# Nanobody substitutions against the phage gp6-like head-tail connector protein

Target sequence: MVVTLNEMKNYLRVDYDEDDALIESIIGASERLCMDVVRMDSLEEFSAVENAKISVLYAAAYLYEHREEADHRALTLTLRALLFGARKEAF

Starting nanobody, numbered sequentially along the chain: QVQLQESGGGLVQPGGSLRLSCAASGFEDDLMYEYWVRQAPEKGLEWVSTIMDDGDNKYYKDSVKGRFTVSRDNAKNTLYLQMNSLKPEDAAQYYCARLDTSGGFRTYRGQGTQVTVSS

Computed backbone of the complex, before any changes:
């Protein structure tokens, strides 16, 4: 919902359909990851967050290219920076 | 001491069925998603299927859609791939992999199990 398949394919510069299902799975994973960073349970709520779309695009592009690598710490640090200020306080 | 252990591979005739298992042990982290990849001789890794941590969102490569079913038993911490109507092009070493969300967001992959399809 935050990022459509076509938007993601344009961001990745992918012009073929063979990876569509894989890319859809990665978009879903990326949305969940970004929501965890800001501590939100609702995709509707998350979609209104500043930088929500670019954060999902970044995470999905990262996972598309690096998902088989063992360590994704750099991704987490970048998402925290992109979504700074939107994170809900845990209480 | 985390471990992913695939099993259930073997020799099957075209049109036959196999069920692969991937038992996870030693993980402290929350699962985000799991997936199957495969590698045929002299080929790169090919994505096959993904299942999200909710157990309901499932994705398949087009060439296996309708023949393969991914599923998960959370009580046993085990991932499954039911493979029906197997074709010679499905012959490969199959690996399970998972992404866990804590400890720096790490991907883990098992040692693989061999699927051979021959007449």
């Amino acid at each position: 919902m935050v990022v459509t398949l076509n938007e993601m394919k344009n961001y990745l510069r992918v012009d073929y359909d063979e990876d569509d299902a894989l890319i859809e799975s990665i978009i879903g994973a990326s949305e969940r990851l970004c929501m965890d960073v800001v501590r939100m349970d609702s995709l509707e709520e998350f979609s209104a967050v500043e930088n929500a779309k670019i954060s999902v695009l970044y995470a999905a592009a990262y996972l598309y290219e690096h998902r088989e690598e063992a360590d994704h710490r750099a991704l987490t640090l970048t998402l925290r920076a992109l979504l700074f200020g939107a994170r809900k306080e845990a209480f | 001491q985390v471990q992913l252990q695939e099993s259930g591979g073997g020799l099957v005739q075209p049109g036959g069925s196999l069920r692969l298992s991937c038992a996870a042990s030693g993980f402290e982290d929350d699962l985000m998603y799991e997936y199957w990849v495969r590698q045929a001789p002299e080929k790169g890794l090919e994505w096959v299927s993904t299942i999200m941590d909710d157990g309901d969102n499932k994705y398949y490569k087009d060439s296996v859609k309708g023949r393969f079913t991914v599923s998960r038993d959370n009580a046993k911490n085990t991932l499954y791939l039911q493979m029906n109507s197997l074709k010679p092009e499905d012959a490969a070493q199959y690996y399970c992999a998972r992404l866990d969300t804590s400890g720096g967001f790490r991907t883990y992959r098992g040692q693989g199990t061999q699927v051979t399809v021959s007449s």

All structures and effects on binding were computational predictions, and none was measured.

## CDR1 and the target helix around L33

The first design substituted M to L at position 32, in the binder's CDR1. The starting nanobody could not be placed reliably on the target, so M32 had no assignable contacts. Against this baseline, the substitution was predicted to give a better binder, and it was carried forward. L32 packed against target L33, suggesting that a branched, less flexible side chain suited this hydrophobic spot.

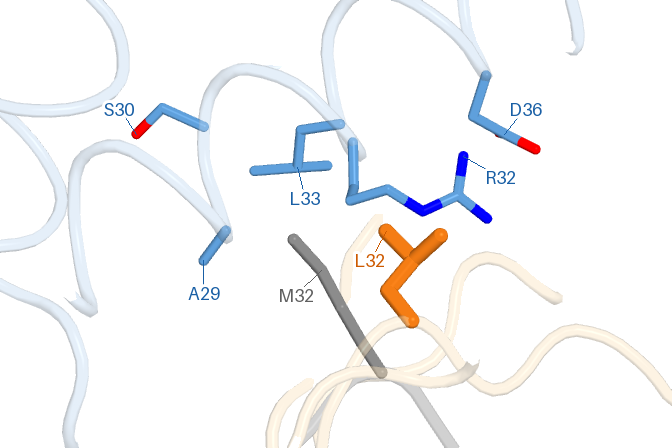
M to L at position 32, with the old side chain in gray, the new one in orange, and target residues including A29, R32 and L33 in blue. In every panel, a dashed line is a polar contact in that particular model; the description keeps to bonds found in a majority of the models.

## CDR3 and the target loop from R67 to H72

The next design substituted T to K at position 107. Binder T107 hydrogen-bonded to target H72 and the R67 backbone, and its own backbone paired with that of target A70. The modelled interface became far weaker, and the baseline stood. No reliable pose remained, perhaps because lysine was too long to reproduce threonine's close polar contacts.

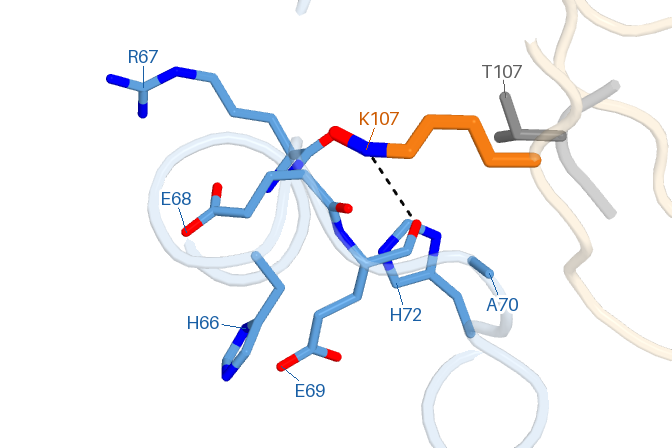
T to K at position 107, beside target R67, A70 and H72.

T to H at position 107 altered the same link to target R67, A70 and H72. It was predicted to be a large setback and was dropped. The binder's placement became uncertain. Histidine can form hydrogen bonds, but its ring probably could not offer them where threonine's hydroxyl had.

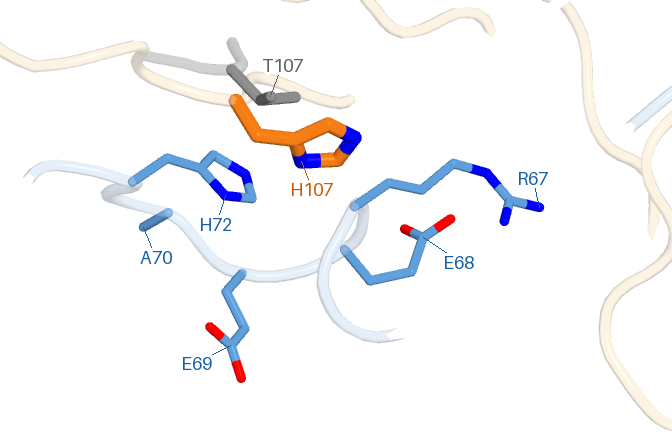
T to H at position 107, with target R67, E68, A70 and H72.

R to G at position 106 replaced a CDR3 residue that formed a salt bridge with target D71. Against the baseline, it was predicted to leave a much poorer binder, so R106 stayed. The complex had no dependable arrangement. Losing a positive charge beside this acidic loop may have contributed, as may glycine's added flexibility.

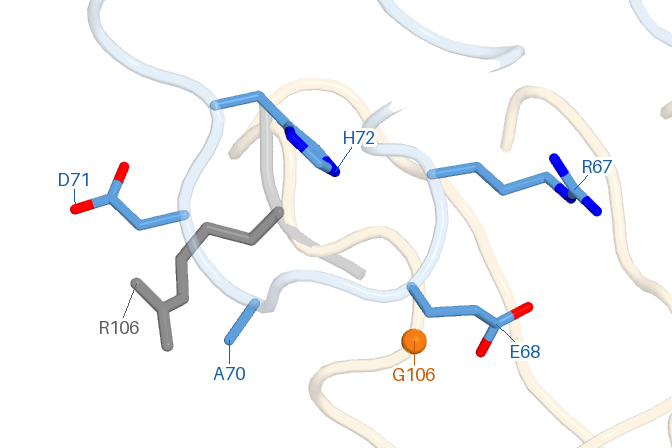
R to G at position 106, laid onto the baseline pose near target A70, D71 and H72.

T to F at position 107 put an aromatic ring in place of the threonine bonded to target R67, A70 and H72. The interface was expected to weaken greatly, and the substitution was discarded. No contacts could be assigned with confidence. Phenylalanine, bulky and lacking a hydroxyl, plausibly fitted poorly against the loop.

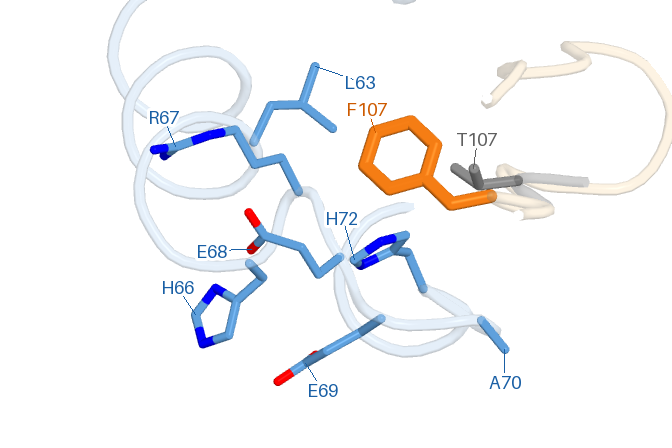
T to F at position 107, among target L63, R67, A70 and H72.

T to E at position 107 placed an acid at the same hydrogen-bonding site. This was computed to be a severe setback, and T107 was retained. The binder had no settled position. Glutamate's length was a likely obstacle, possibly compounded by repulsion from target E68 and E69.

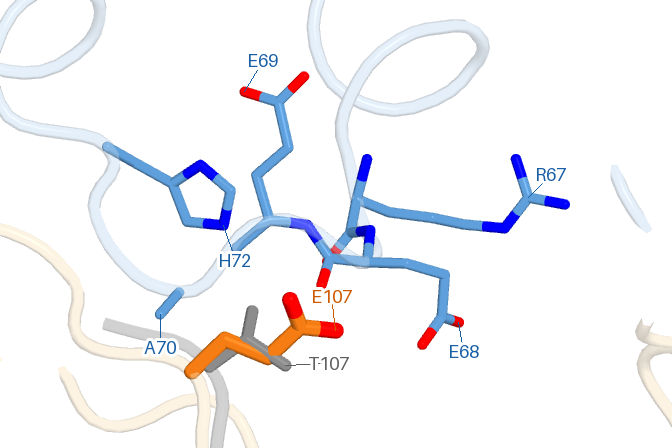
T to E at position 107, overlaid on the baseline pose with target R67, E68, E69 and H72.

## CDR2 and CDR3 side chains

Y to N at position 59 changed a CDR2 residue that lay against target E24 and S25. The nanobody was predicted to bind far less well than the baseline, which was kept. Its pose became unreliable, possibly because asparagine was too short to cover the helix surface as the tyrosine ring had.

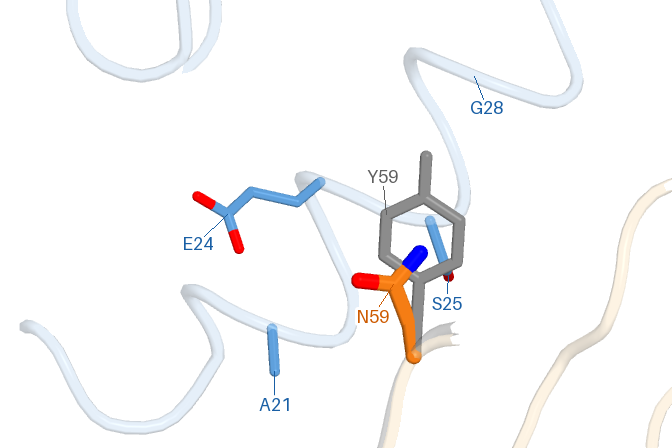
Y to N at position 59, laid onto the baseline pose beside target E24 and S25.

R to V at position 106 exchanged the partner of target D71 for a small, branched residue. The computed interface became much weaker, and arginine stayed. No trustworthy pose emerged. Since valine restricts the backbone and glycine frees it, the loss of arginine's charge or reach seemed a better common explanation than flexibility.

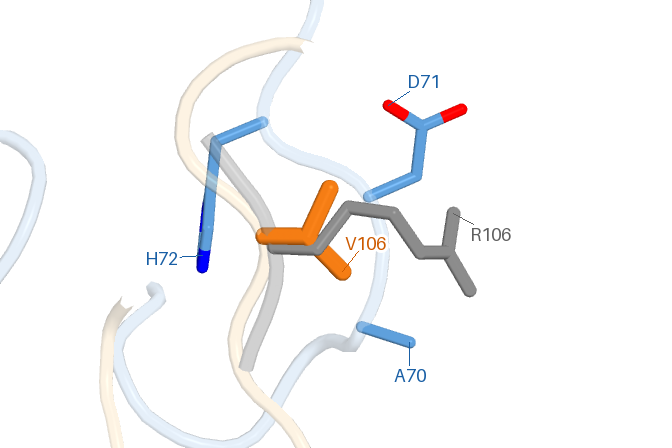
R to V at position 106, near target A70, D71 and H72.

L to F at position 99 replaced a CDR3 leucine that only grazed target L33, L63 and H72. It was a predicted improvement and joined L32 in the baseline. F99 packed against target L33 and H72, probably filling space that leucine had left open. Elsewhere, binder Y35 gained a hydrogen bond to the target R67 backbone, and binder R106 came to rest on target A70.

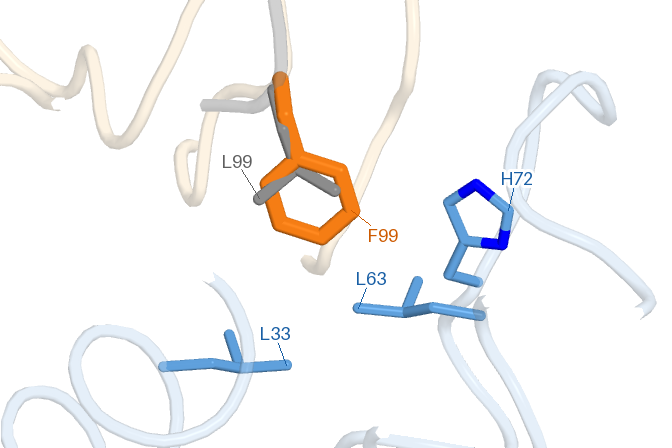
L to F at position 99, with target L33, L63 and H72.

F to N at position 105 changed a CDR3 residue that nestled among target L33, H72, L75 and T76 and shared a backbone hydrogen bond with H72. Against the new baseline, it was predicted to give a far poorer binder and was not adopted. The binding mode was no longer clear. A small polar amide presumably could not fill this largely hydrophobic site.

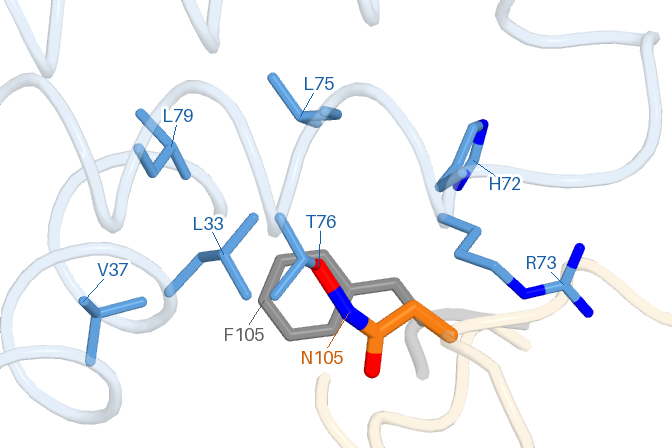
F to N at position 105, surrounded by target L33, H72, L75 and T76.

D to H at position 53 replaced the CDR2 aspartate that formed a salt bridge with target R32. The modelled interface weakened sharply, so D53 remained. The binder could not be positioned reliably. Histidine's larger ring may have been hard to accommodate beside R32, although this design alone could not separate size from charge.

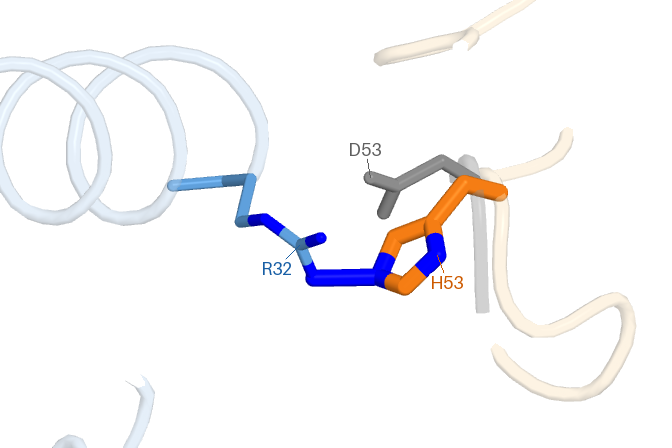
D to H at position 53, next to target R32.

R to L at position 106 replaced an arginine that now leaned on target A70. It was expected to be a major setback and was set aside. The pose was again uncertain. A larger hydrophobic residue thus appeared unable to stand in for arginine, consistent with a role for its charge or length.

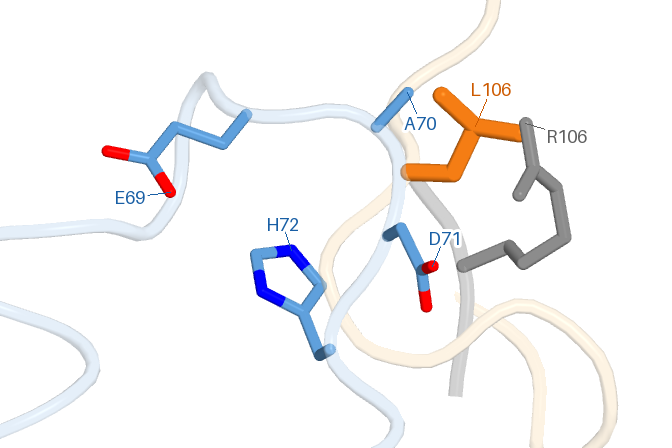
R to L at position 106, superimposed on the baseline pose near target A70 and D71.

F to H at position 99 exchanged the ring lying against target L33 and H72 for a smaller, more polar one. Predicted binding fell far below that of the baseline, and F99 was kept. No credible placement was found. The position seemed to need hydrophobic character, which aromaticity alone did not supply.

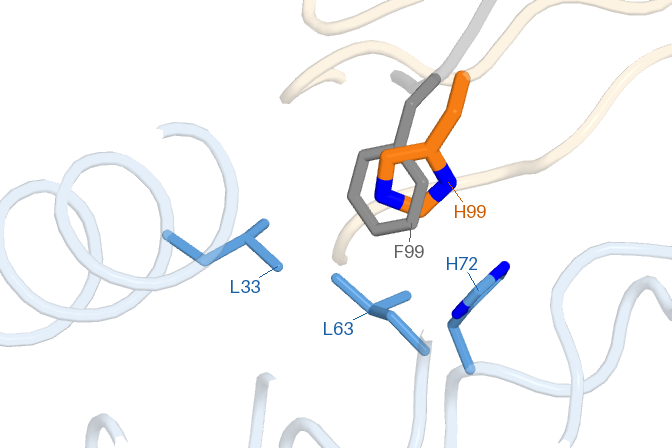
F to H at position 99, beside target L33, L63 and H72.

## CDR1 and CDR2 contacts

Y to R at position 35 changed a CDR1 tyrosine that lay against target E68 and hydrogen-bonded to it and to the R67 backbone. The interface was predicted to become far weaker, and the baseline held. The new contacts could not be resolved. Although arginine could in principle pair with E68, the site probably depended on tyrosine's shape and hydroxyl placement.

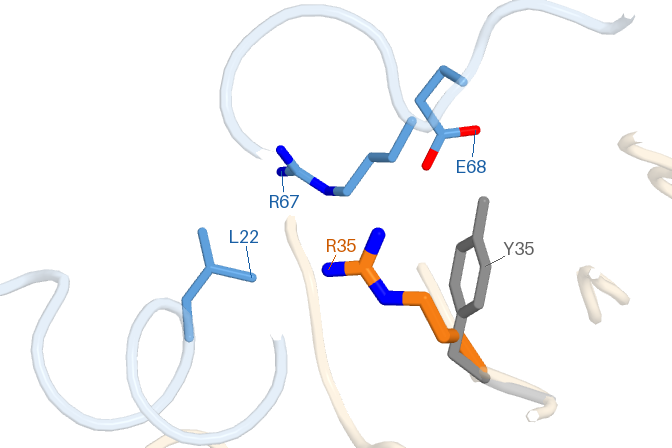
Y to R at position 35, laid onto the baseline pose with target L22, R67 and E68.

D to G at position 53 removed the side chain that paired with target R32. The predicted effect was roughly neutral, and the baseline kept D53. G53 made only marginal contact with R32, and binder R106 lost its packing against target A70. The salt bridge therefore seemed dispensable, pointing to bulk as histidine's likelier problem.

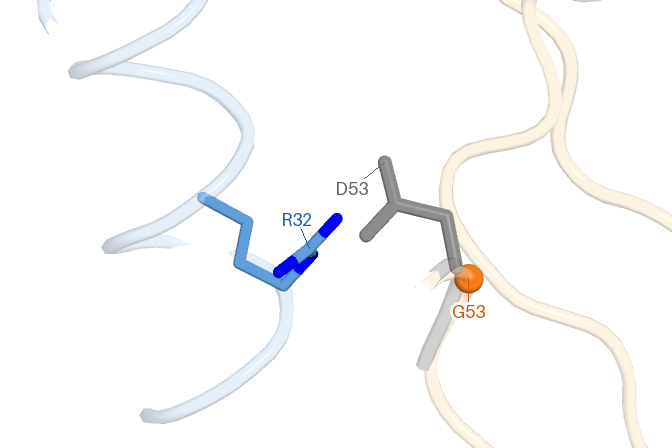
D to G at position 53, with target R32.

Y to V at position 33 shortened a CDR1 residue that covered target A29. Against the baseline, it was computed to leave a much poorer binder and was dropped. No well-defined pose survived. Because alanine projects so little from a helix, a large binder side chain may have been needed to reach it.

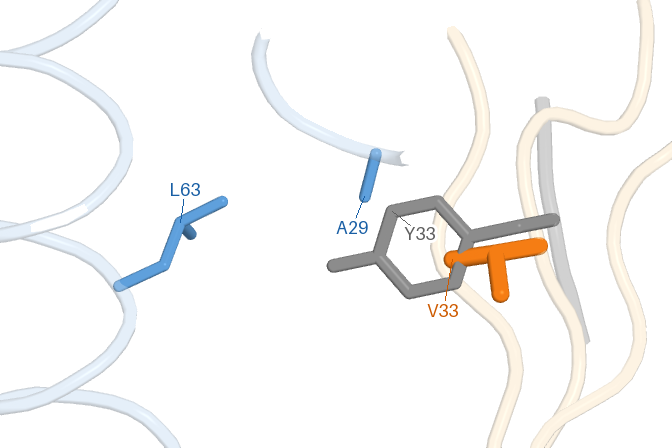
Y to V at position 33, near target A29 and L63.

## CDR3 along the target loop and adjoining helix

G to W at position 104 added a large ring system where CDR3 had only brushed target T76. The modelled interface became far stronger, and W104 entered the baseline. It packed against target R73, T76 and L77, while the backbone of binder G103 gained a hydrogen bond to target R80 and binder R106 ceased to pack on target A70. The indole probably buried helix surface that glycine had left exposed.

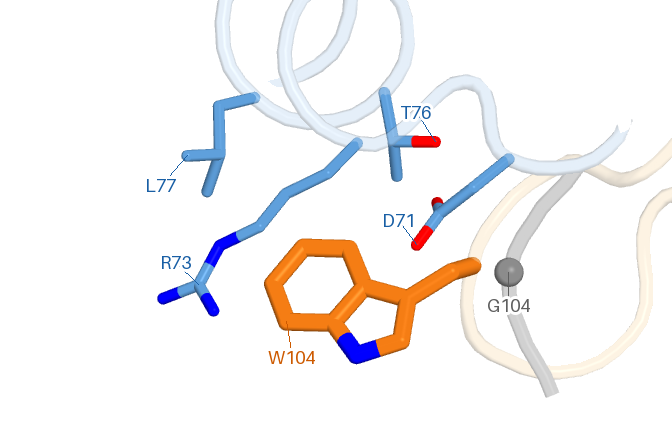
G to W at position 104, with target R73, T76 and L77.

F to L at position 99, made with W104 present, returned leucine to the site contacting target L33 and H72. It was a predicted setback, so F99 stayed. L99 still packed against L33 but no longer against H72, and binder T50 gained contact with target S25. Phenylalanine's advantage likely lay in spanning both L33 and H72.

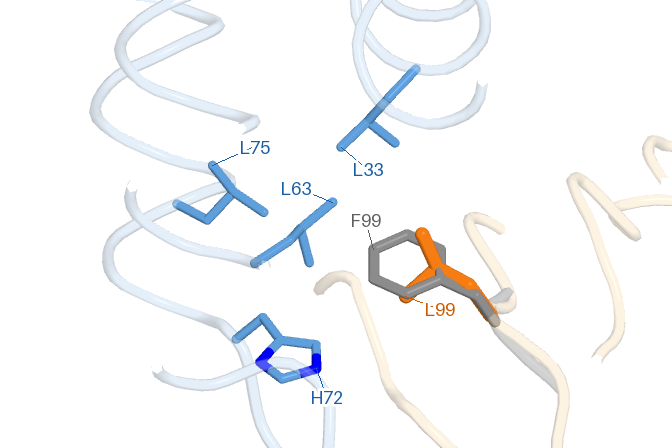
F to L at position 99, among target L33, L63, H72 and L75.

T to E at position 107 was then made in the baseline containing F99 and W104, where threonine still bonded to target R67, A70 and H72. It was predicted to give a far poorer binder and was not kept. The pose was once more indeterminate, suggesting that added packing elsewhere could not offset a mismatch at the loop.

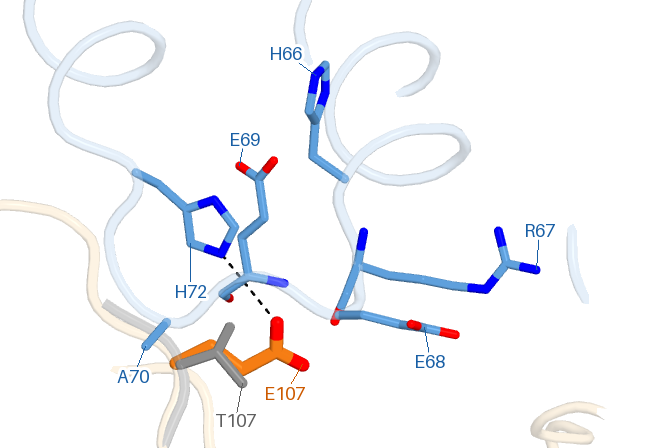
T to E at position 107, beside target R67, E68, A70 and H72.

## The whole interface

The best design combined M to L at position 32, L to F at position 99 and G to W at position 104. It had a confidently modelled interface and was predicted to bind far better than the starting nanobody.

Final sequence: QVQLQESGGGLVQPGGSLRLSCAASGFEDDLLYEYWVRQAPEKGLEWVSTIMDDGDNKYYKDSVKGRFTVSRDNAKNTLYLQMNSLKPEDAAQYYCARFDTSGWFRTYRGQGTQVTVSS

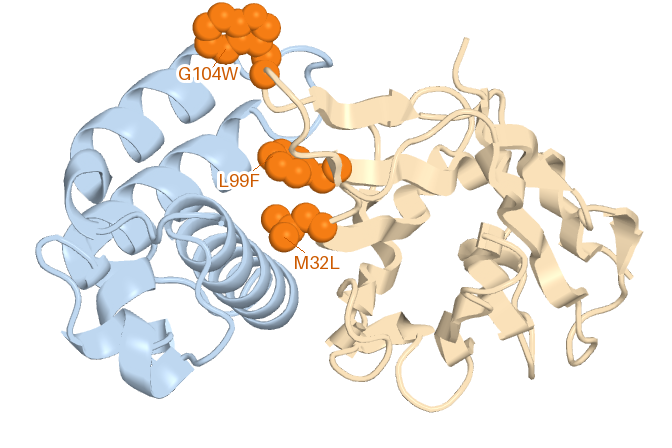
The final complex, with the target in pale blue, the binder in pale orange and the substituted side chains L32, F99 and W104 as orange spheres.

On the target's helices, the predictions favored hydrophobic and aromatic side chains. Binder L32, F99 and F105 converged on target L33, and binder W104 covered target R73, T76 and L77. The binder's tyrosines at 33 and 59 lay over target A29 and over E24 and S25, respectively. The smaller or more polar replacements tried at these aromatic positions were all disfavored.

At the target loop, the predictions favored a precise polar fit: a small hydrogen-bonding threonine at binder position 107, and tyrosine at 35 against target E68. They also favored arginine at binder position 106, although the final contacts did not explain why. Binder position 53 accepted aspartate or glycine. The substitutions to avoid were long or bulky residues at 107, arginine at 35, glycine or aliphatic residues at 106, and histidine at 53.